Changing a nanobody against a RelE/ParE family toxin

The target is a Pedobacter protein from the RelE/ParE family of type II toxin-antitoxin system toxins, and the sequence used may be one domain of it. The binder is a nanobody, numbered sequentially along its chain rather than by an antibody scheme.

Target sequence: MPLTIVWTETAKETYIYVLDYLDEFWGKKHVNNFIKKTDKVFKLVASNPQMFHNIYENDSVRKGLLHKNCAFLYRISEENIELLAFWDTRQEPFL

Starting nanobody: QVQLQESGGGLVQAGGSLRLSCAASGRTSSIKAMGWFRQAPGKEREFVAAISWSDGSTYDADSVKGRFAISRDNAKNTVYLQMNSLKPEDTAVYYCAALSNSYLFSDVYFYEYWGQGTQVTVSS

In silico complex, binder last:
Amino acid sequence: MPLTIVWTETAKETYIYVLDYLDEFWGKKHVNNFIKKTDKVFKLVASNPQMFHNIYENDSVRKGLLHKNCAFLYRISEENIELLAFWDTRQEPFL
Amino acid sequence: QVQLQESGGGLVQAGGSLRLSCAASGRTSSIKAMGWFRQAPGKEREFVAAISWSDGSTYDADSVKGRFAISRDNAKNTVYLQMNSLKPEDTAVYYCAALSNSYLFSDVYFYEYWGQGTQVTVSS
């Protein structure tokens, strides 16, 4: 019933970058709490893929929030939620 | 390039014990943790245990907590899985895996290198 979460290489790399930042400035306990929170969000998205709105009307790609300052992109397919990227929303590169 | 070689699998009666070994070779400087996963027929590969290279912290799946213990030999880049009080539901192929980050110890998608697996069969 829930779609399967799969990770792109870019999603893995950008997620680790976020975790490295959290570890450096906030410590391992904050990293562990963040991972637990993100796992809950992934489960919710797997069960309710449209819980976040499309970025583009004719695209299966959506932008979700893990934290007020951390966003991610994912793509919906028939069987999968494909995680595409993670980033700090205060430093979003729109260029 | 990292190569992983498991050993120690076999057939054991319920209540028995078994010790798995996994040796890492090649470009091992990138390894931040090593762990064990298992896969029973018709099921997904699941996390069993991991050990961090940096501080020796261990992580266990709830299903094996108190029965299995992971440890390492720093001199040989080798990890061990001591499996006690074995149950028929522990029957699976056990895979050794290596992780290049220090955060996602139980997440199968983040393990980059894998052994070929060793069969553990627990008879009732």

The site is a helical surface with a strand beside it. On the target, the strand carries I5 and W7, while the helices offer the largely nonpolar Y15, I16, L19, V31 and I35 among charged residues such as K12, D20, D23 and K28. The starting nanobody meets this surface with its CDR3 loop.

All structures and binding effects here are computed predictions, and experiments might show something different. Each candidate is made from the best design so far, called the incumbent, and compared with it.

Candidate 1. Relative to the incumbent, Y109F makes the nanobody an equivalent predicted binder of the target. In CDR3, Y109 rests against target W7, hydrogen bonds to the backbone of I5, and uses its own backbone to bond to K12. Phenylalanine gives up only the I5 bond, which suggests that the tyrosine hydroxyl adds little. The starting design remains the incumbent.

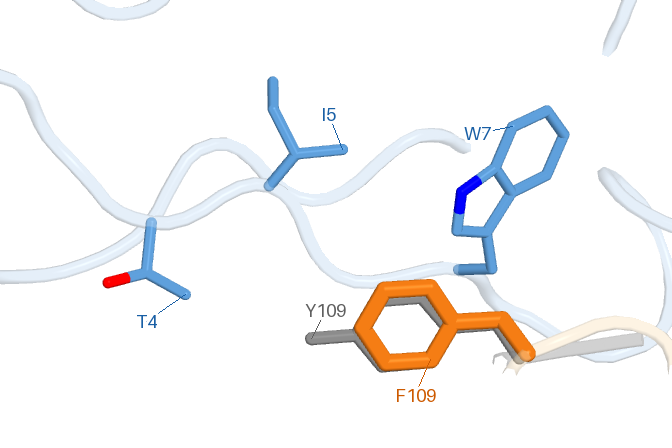
Y109F beside target T4, I5 and W7, with the old side chain gray, the new one orange and target residues blue. Only one of the repeated predictions is pictured each time, with dashes for its possible hydrogen bonds; some don't hold up in repeat predictions, and the text doesn't count them.

Candidate 2. The N101L/F110A variant is assessed next, and its predicted binding is far weaker than the incumbent's. Before these CDR3 changes, N101 lies against target I16, and F110 against W7, K12 and I16. Afterwards the nanobody cannot be placed reliably. Cutting a well-packed ring down to a methyl group is a plausible cause, but this pair cannot separate the two effects. Neither change is kept.

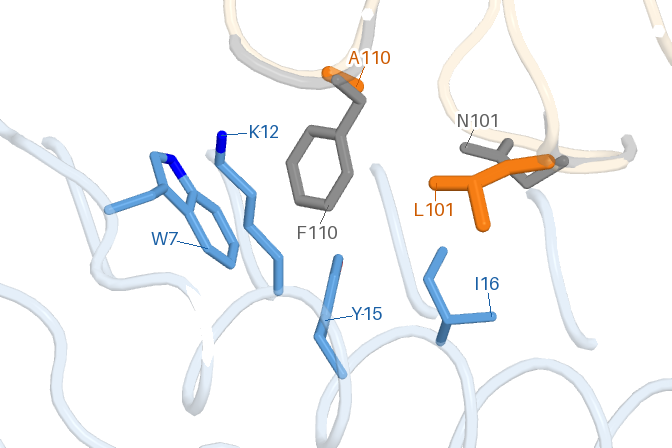
F110A and N101L laid onto the earlier design's pose, with target W7, K12, Y15 and I16.

Candidate 3. With Y103F/Y109M, predicted binding goes down sharply. CDR3 residue Y103 sits among target L19, D20, D23, K28 and V31 and hydrogen bonds to both aspartates. Phenylalanine lacks its hydroxyl, while methionine at 109 removes the ring that lies on target W7. No dependable pose results, and either loss could be responsible. The incumbent stands.

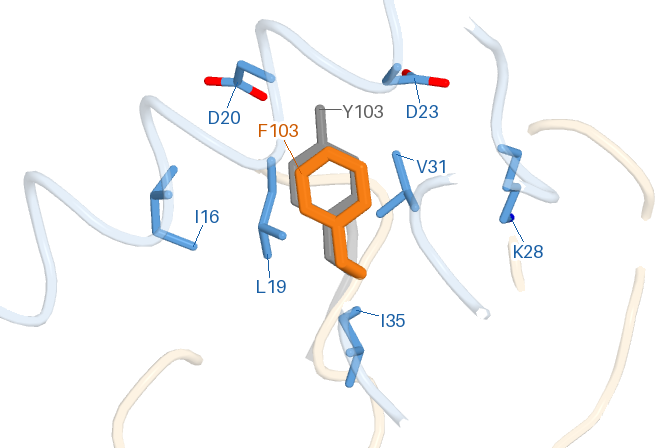
Y103F with target L19, D20, D23, K28 and V31.

Candidate 4. If Y103K is made, binding is predicted to be much poorer. Lysine might seem a good partner for target D20 and D23, yet the variant has no reliable pose. A flexible, charged chain probably cannot replace the broad ring that covers target L19 and V31. Y103 stays.

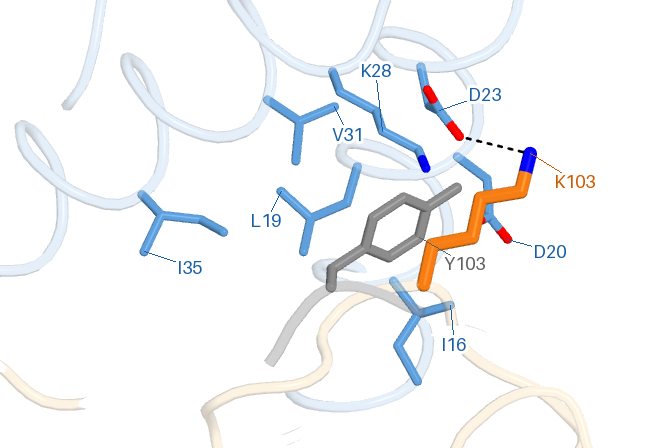
Y103K with target L19, D20, D23, K28 and V31.

Candidate 5. Our model suggests that Y109W enhances recognition of the target. Tryptophan loses the hydrogen bond to target I5, keeps the backbone bond to K12, and packs against V6 and K12 as well as W7. In this pose, the larger ring appears to help by covering more of the strand and its surroundings. This candidate becomes the incumbent.

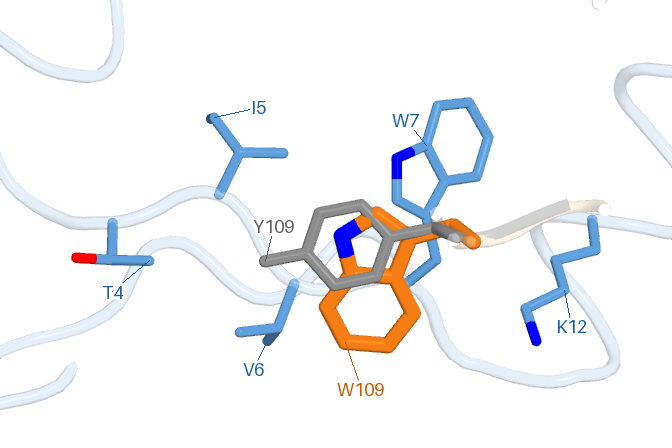
Y109W with target I5, V6, W7 and K12.

Candidate 6. Compared with the incumbent, Y103N gives a far poorer predicted binder. Asparagine can donate hydrogen bonds, but it is much shorter than tyrosine and offers little surface to target L19 and V31. As with lysine, no trustworthy pose emerges, so polarity alone seems insufficient here. The change is dropped.

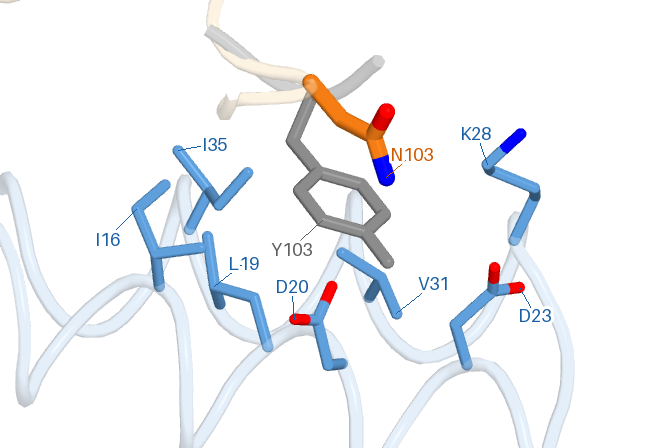
Y103N laid onto the earlier design's pose, with target L19, D20, D23 and V31.

Candidate 7. For the V108D variant, computed binding is stronger than the incumbent's. Neither valine nor aspartate at this CDR3 position makes lasting contact with the target, but the pose shifts and brings in CDR2. Nanobody T58 now bonds through its backbone to target K36, and Y59 packs against K36 and hydrogen bonds to D39. In exchange, nanobody N101 leaves target I16, L104 leaves Y15, and Y103 loses its bond to D23. The broader footprint may account for the gain, though the contacts do not show why aspartate causes the shift. V108D is carried forward with W109.

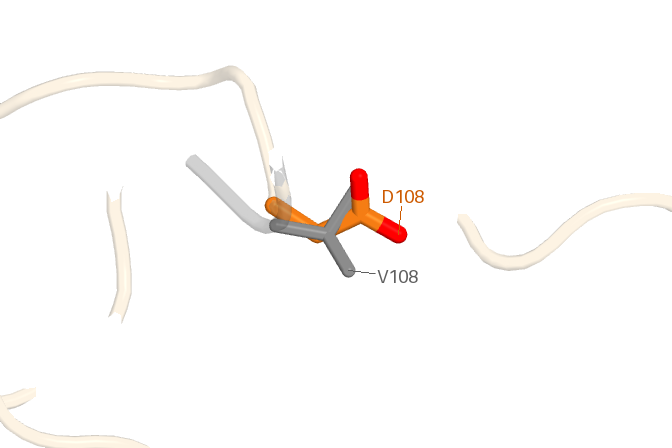
V108D, with no target residue close enough to be drawn.

Candidate 8. With F105G/W109F, modelled binding falls steeply. In the incumbent, CDR3 residue F105 covers target Y15, L19 and I35, whereas glycine only grazes I35. Phenylalanine at 109 keeps tryptophan's contacts with target W7 and K12. The pose moves: nanobody N101 and S102 pick up contacts with target I16, L19 and D20, but CDR2 loses contacts with K36 and D39. The uncovered hydrophobic patch is the likelier cause, although neither change is tested alone. Both are discarded.

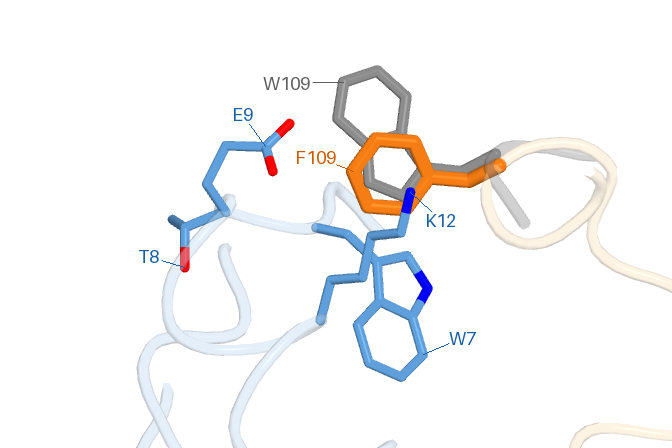
W109F with target W7, T8, E9 and K12.

Candidate 9. If N101L/W109Y is made, binding is expected to be better. N101 has no stable contact in the incumbent, while leucine packs against target I16, a natural nonpolar pairing. Tyrosine at 109 still lies on target W7 and K12, adds T8, and hydrogen bonds to the backbone of E9 in place of the backbone bond to K12. Nanobody S102 loses a backbone bond to target N32. Either change, or both, could supply the gain. The new incumbent carries L101 and D108, with tyrosine restored at 109.

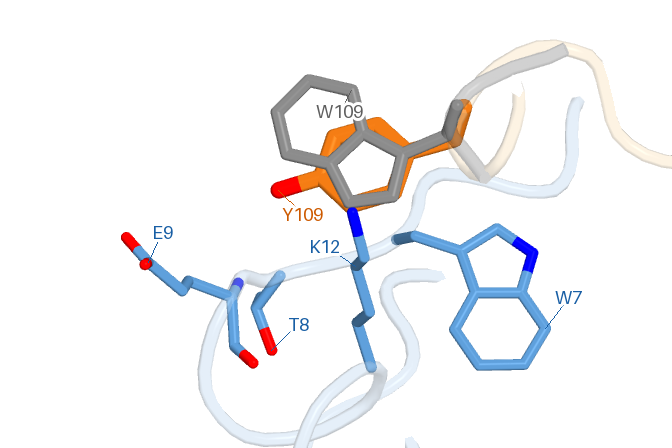
W109Y with target W7, T8, E9 and K12.

Candidate 10. The model suggests that Y59A/L104Y severely hinders recognition of the target. In CDR2, Y59 packs against target K36 and D39 and hydrogen bonds to D39, a role alanine cannot fill. In CDR3, L104 rests on target N32 and bonds to it through the backbone, and a bulkier tyrosine may not fit there. The variant has no credible pose, so the cause stays unresolved. The incumbent is retained.

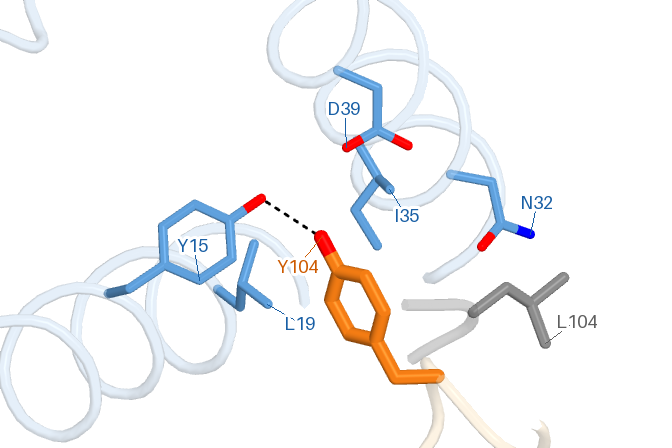
L104Y with target Y15, L19, N32, I35 and D39.

Candidate 11. Relative to the incumbent, T58I leaves the nanobody about as good a predicted binder. This CDR2 residue bonds to target K36 through its backbone, and isoleucine does so just as threonine does. The side chain seems to matter little, and T58 is kept.

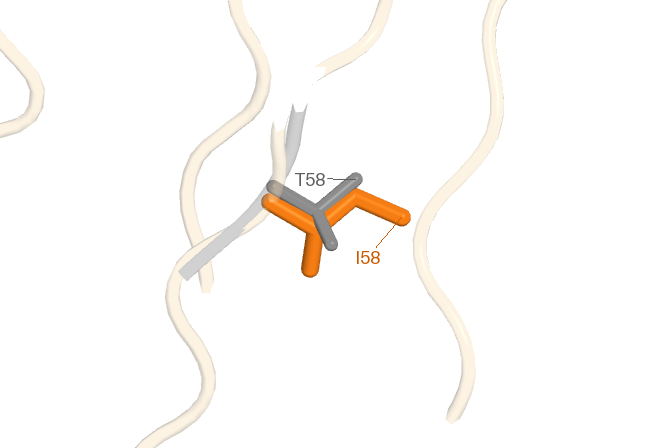
T58I, with no target residue near enough to be drawn.

Candidate 12. For the F110L variant, predicted binding is much weaker than the incumbent's. F110 spans target W7, K12, Y15 and I16, while leucine reaches only Y15. The pose shifts, costing nanobody T58 its bond to target K36, Y59 its packing on D39, and Y103 its packing on D23. Hydrophobicity alone appears inadequate where a broad ring links strand and helix, which also fits the result with F110A in candidate 2. F110 stays.

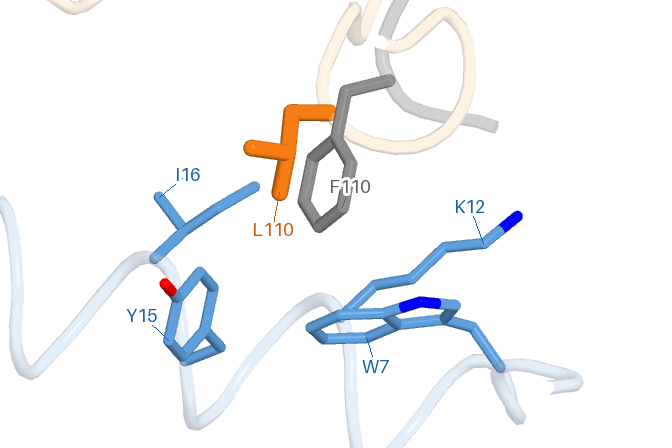
F110L with target W7, K12, Y15 and I16.

Candidate 13. With Y109F, now in the altered background, predicted binding stays put. The hydrogen bond to the backbone of target E9 disappears, but the ring packs along W7, T8, E9 and K12, and nanobody S102 regains its backbone bond to target N32. As in candidate 1, the hydroxyl looks dispensable. The incumbent keeps Y109.

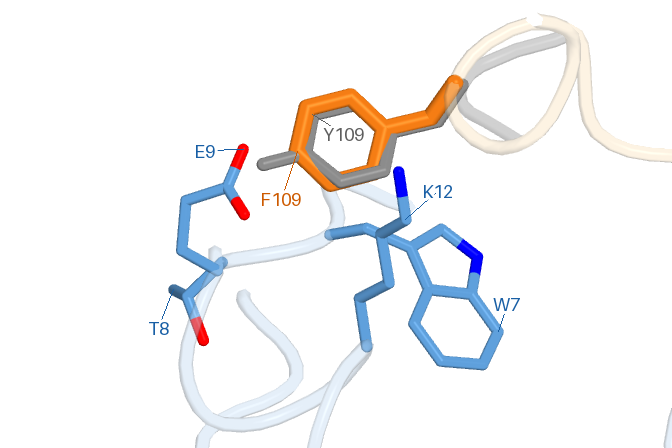
Y109F with target W7, T8, E9 and K12.

Candidate 14. If D107S is made, binding is predicted to be comparable. Aspartate and serine at this CDR3 position both touch target W7 and hydrogen bond to it. A small polar residue evidently suffices, with no need for negative charge. D107 is retained.

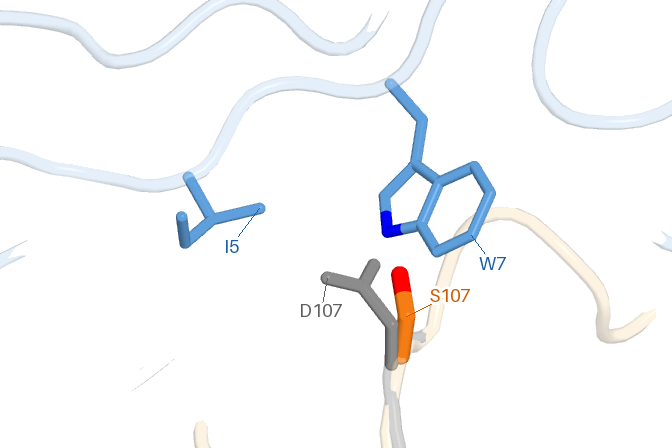
D107S with target I5 and W7.

Candidate 15. Our model suggests that F105D greatly hinders recognition of the target. The ring that covers target Y15, L19 and I35 gives way to a small charged group, and no reliable pose remains. Burying a carboxylate against nonpolar residues is costly, and this result, alongside candidate 8, points to a need for hydrophobic bulk here. F105 stays.

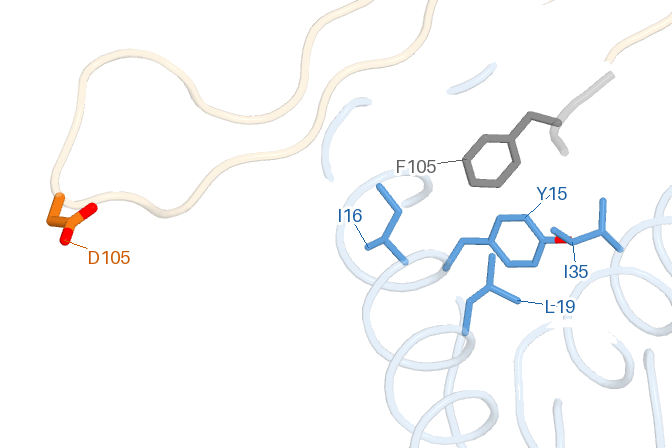
F105D laid onto the earlier design's pose, with target Y15, I16, L19 and I35.

Candidate 16. Compared with the incumbent, L101R/D108T gives an equivalent predicted binder. Arginine keeps leucine's packing against target I16 and adds a salt bridge to D20, while threonine at 108, like aspartate, makes no steady contact. Nanobody S102 and Y103 also gain hydrogen bonds to target N32 and D23, respectively. The extra polar contacts may barely repay the water they displace, or the two changes may offset each other. Neither is adopted.

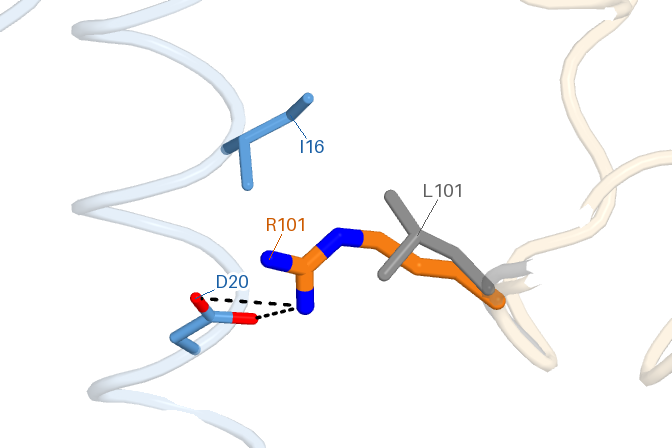
L101R with target I16 and D20.

Candidate 17. For the S100G variant, computed binding is far weaker than the incumbent's. This CDR3 position has no persistent target contact before or after, yet the pose moves. Nanobody L104 settles onto target L19 and I35, D107 comes close to the like-charged target D39, and CDR2 loses its bonds to K36 and D39. Glycine may loosen the loop, although the contacts alone do not explain the movement. S100 is kept.

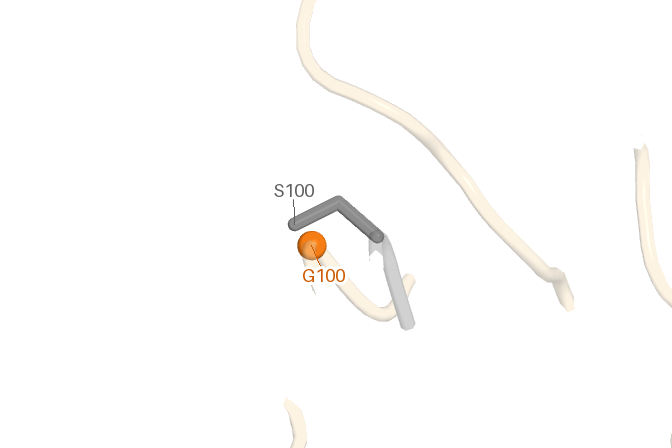
S100G, with no target residue close enough to be drawn.

Candidate 18. With T58Y, predicted binding is essentially unchanged. The backbone bond to target K36 survives, and the large ring finds no new partner. Together with T58I, this suggests that the position contributes through its main chain. The incumbent stands.

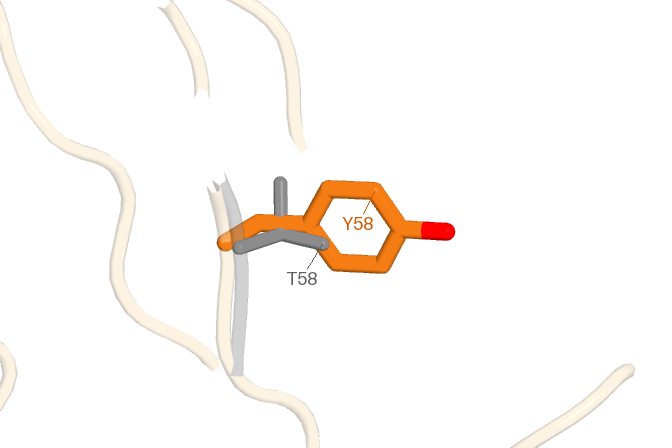
T58Y, with no target residue near enough to be drawn.

Candidate 19. If Y103F/Y109H is made, binding is expected to be far poorer. Phenylalanine at 103 still packs on target L19, D20 and V31, but loses D23, K28, I35 and the hydrogen bonds to D20. Histidine at 109 keeps target W7 and makes a backbone bond to K12, but lets go of T8 and E9. The pose shifts, moving nanobody L104 onto target Y15, L19 and I35 and breaking the CDR2 bonds to K36 and D39. Both candidates containing Y103F fare badly, which hints that its lost hydroxyl matters, but each also alters position 109. The changes are not kept.

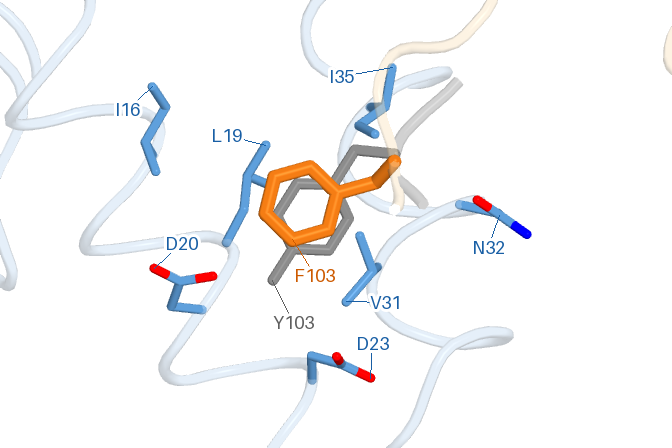
Y103F with target L19, D20, D23, V31 and I35.

The best design overall is candidate 9, which differs from the start by N101L/V108D. It is predicted to bind far better than the starting nanobody, and its interface is modelled with confidence.

Final nanobody: QVQLQESGGGLVQAGGSLRLSCAASGRTSSIKAMGWFRQAPGKEREFVAAISWSDGSTYDADSVKGRFAISRDNAKNTVYLQMNSLKPEDTAVYYCAALSLSYLFSDDYFYEYWGQGTQVTVSS

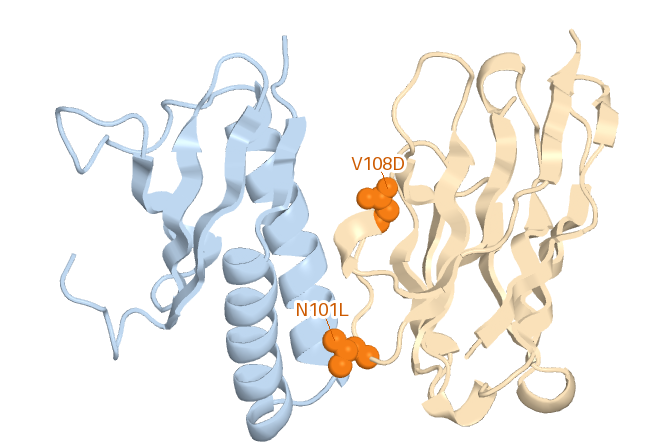
The whole final complex, with the target pale blue, the nanobody pale orange and the side chains that differ from the start as orange spheres.

Against this target, the predictions favor a CDR3 built around aromatic side chains. Nanobody position 103 does best with tyrosine, whose ring covers target L19, V31 and I35 while it hydrogen bonds to D20. Phenylalanine suits position 105, over target Y15, L19 and I35, and position 110, across W7, K12, Y15 and I16. Position 109 accepts tyrosine, phenylalanine or tryptophan against target W7 and K12.

Around this core, the favored design places leucine at 101 against target I16, leucine at 104 against N32, and a small polar residue at 107 beside W7. It also engages target K36 and D39 through Y59 and the backbone of residue 58, whose side chain can vary. Aspartate at 108 accompanies this pose without steadily touching the target, though it may not be the only residue that can serve there.

The predictions argue against smaller or charged replacements at 103, 105 and 110, and against glycine at 100. Every candidate that shifts the pose and weakens the CDR2 contacts has much poorer predicted binding, even when it gains contacts elsewhere, so a change is best judged by its effect on the whole interface.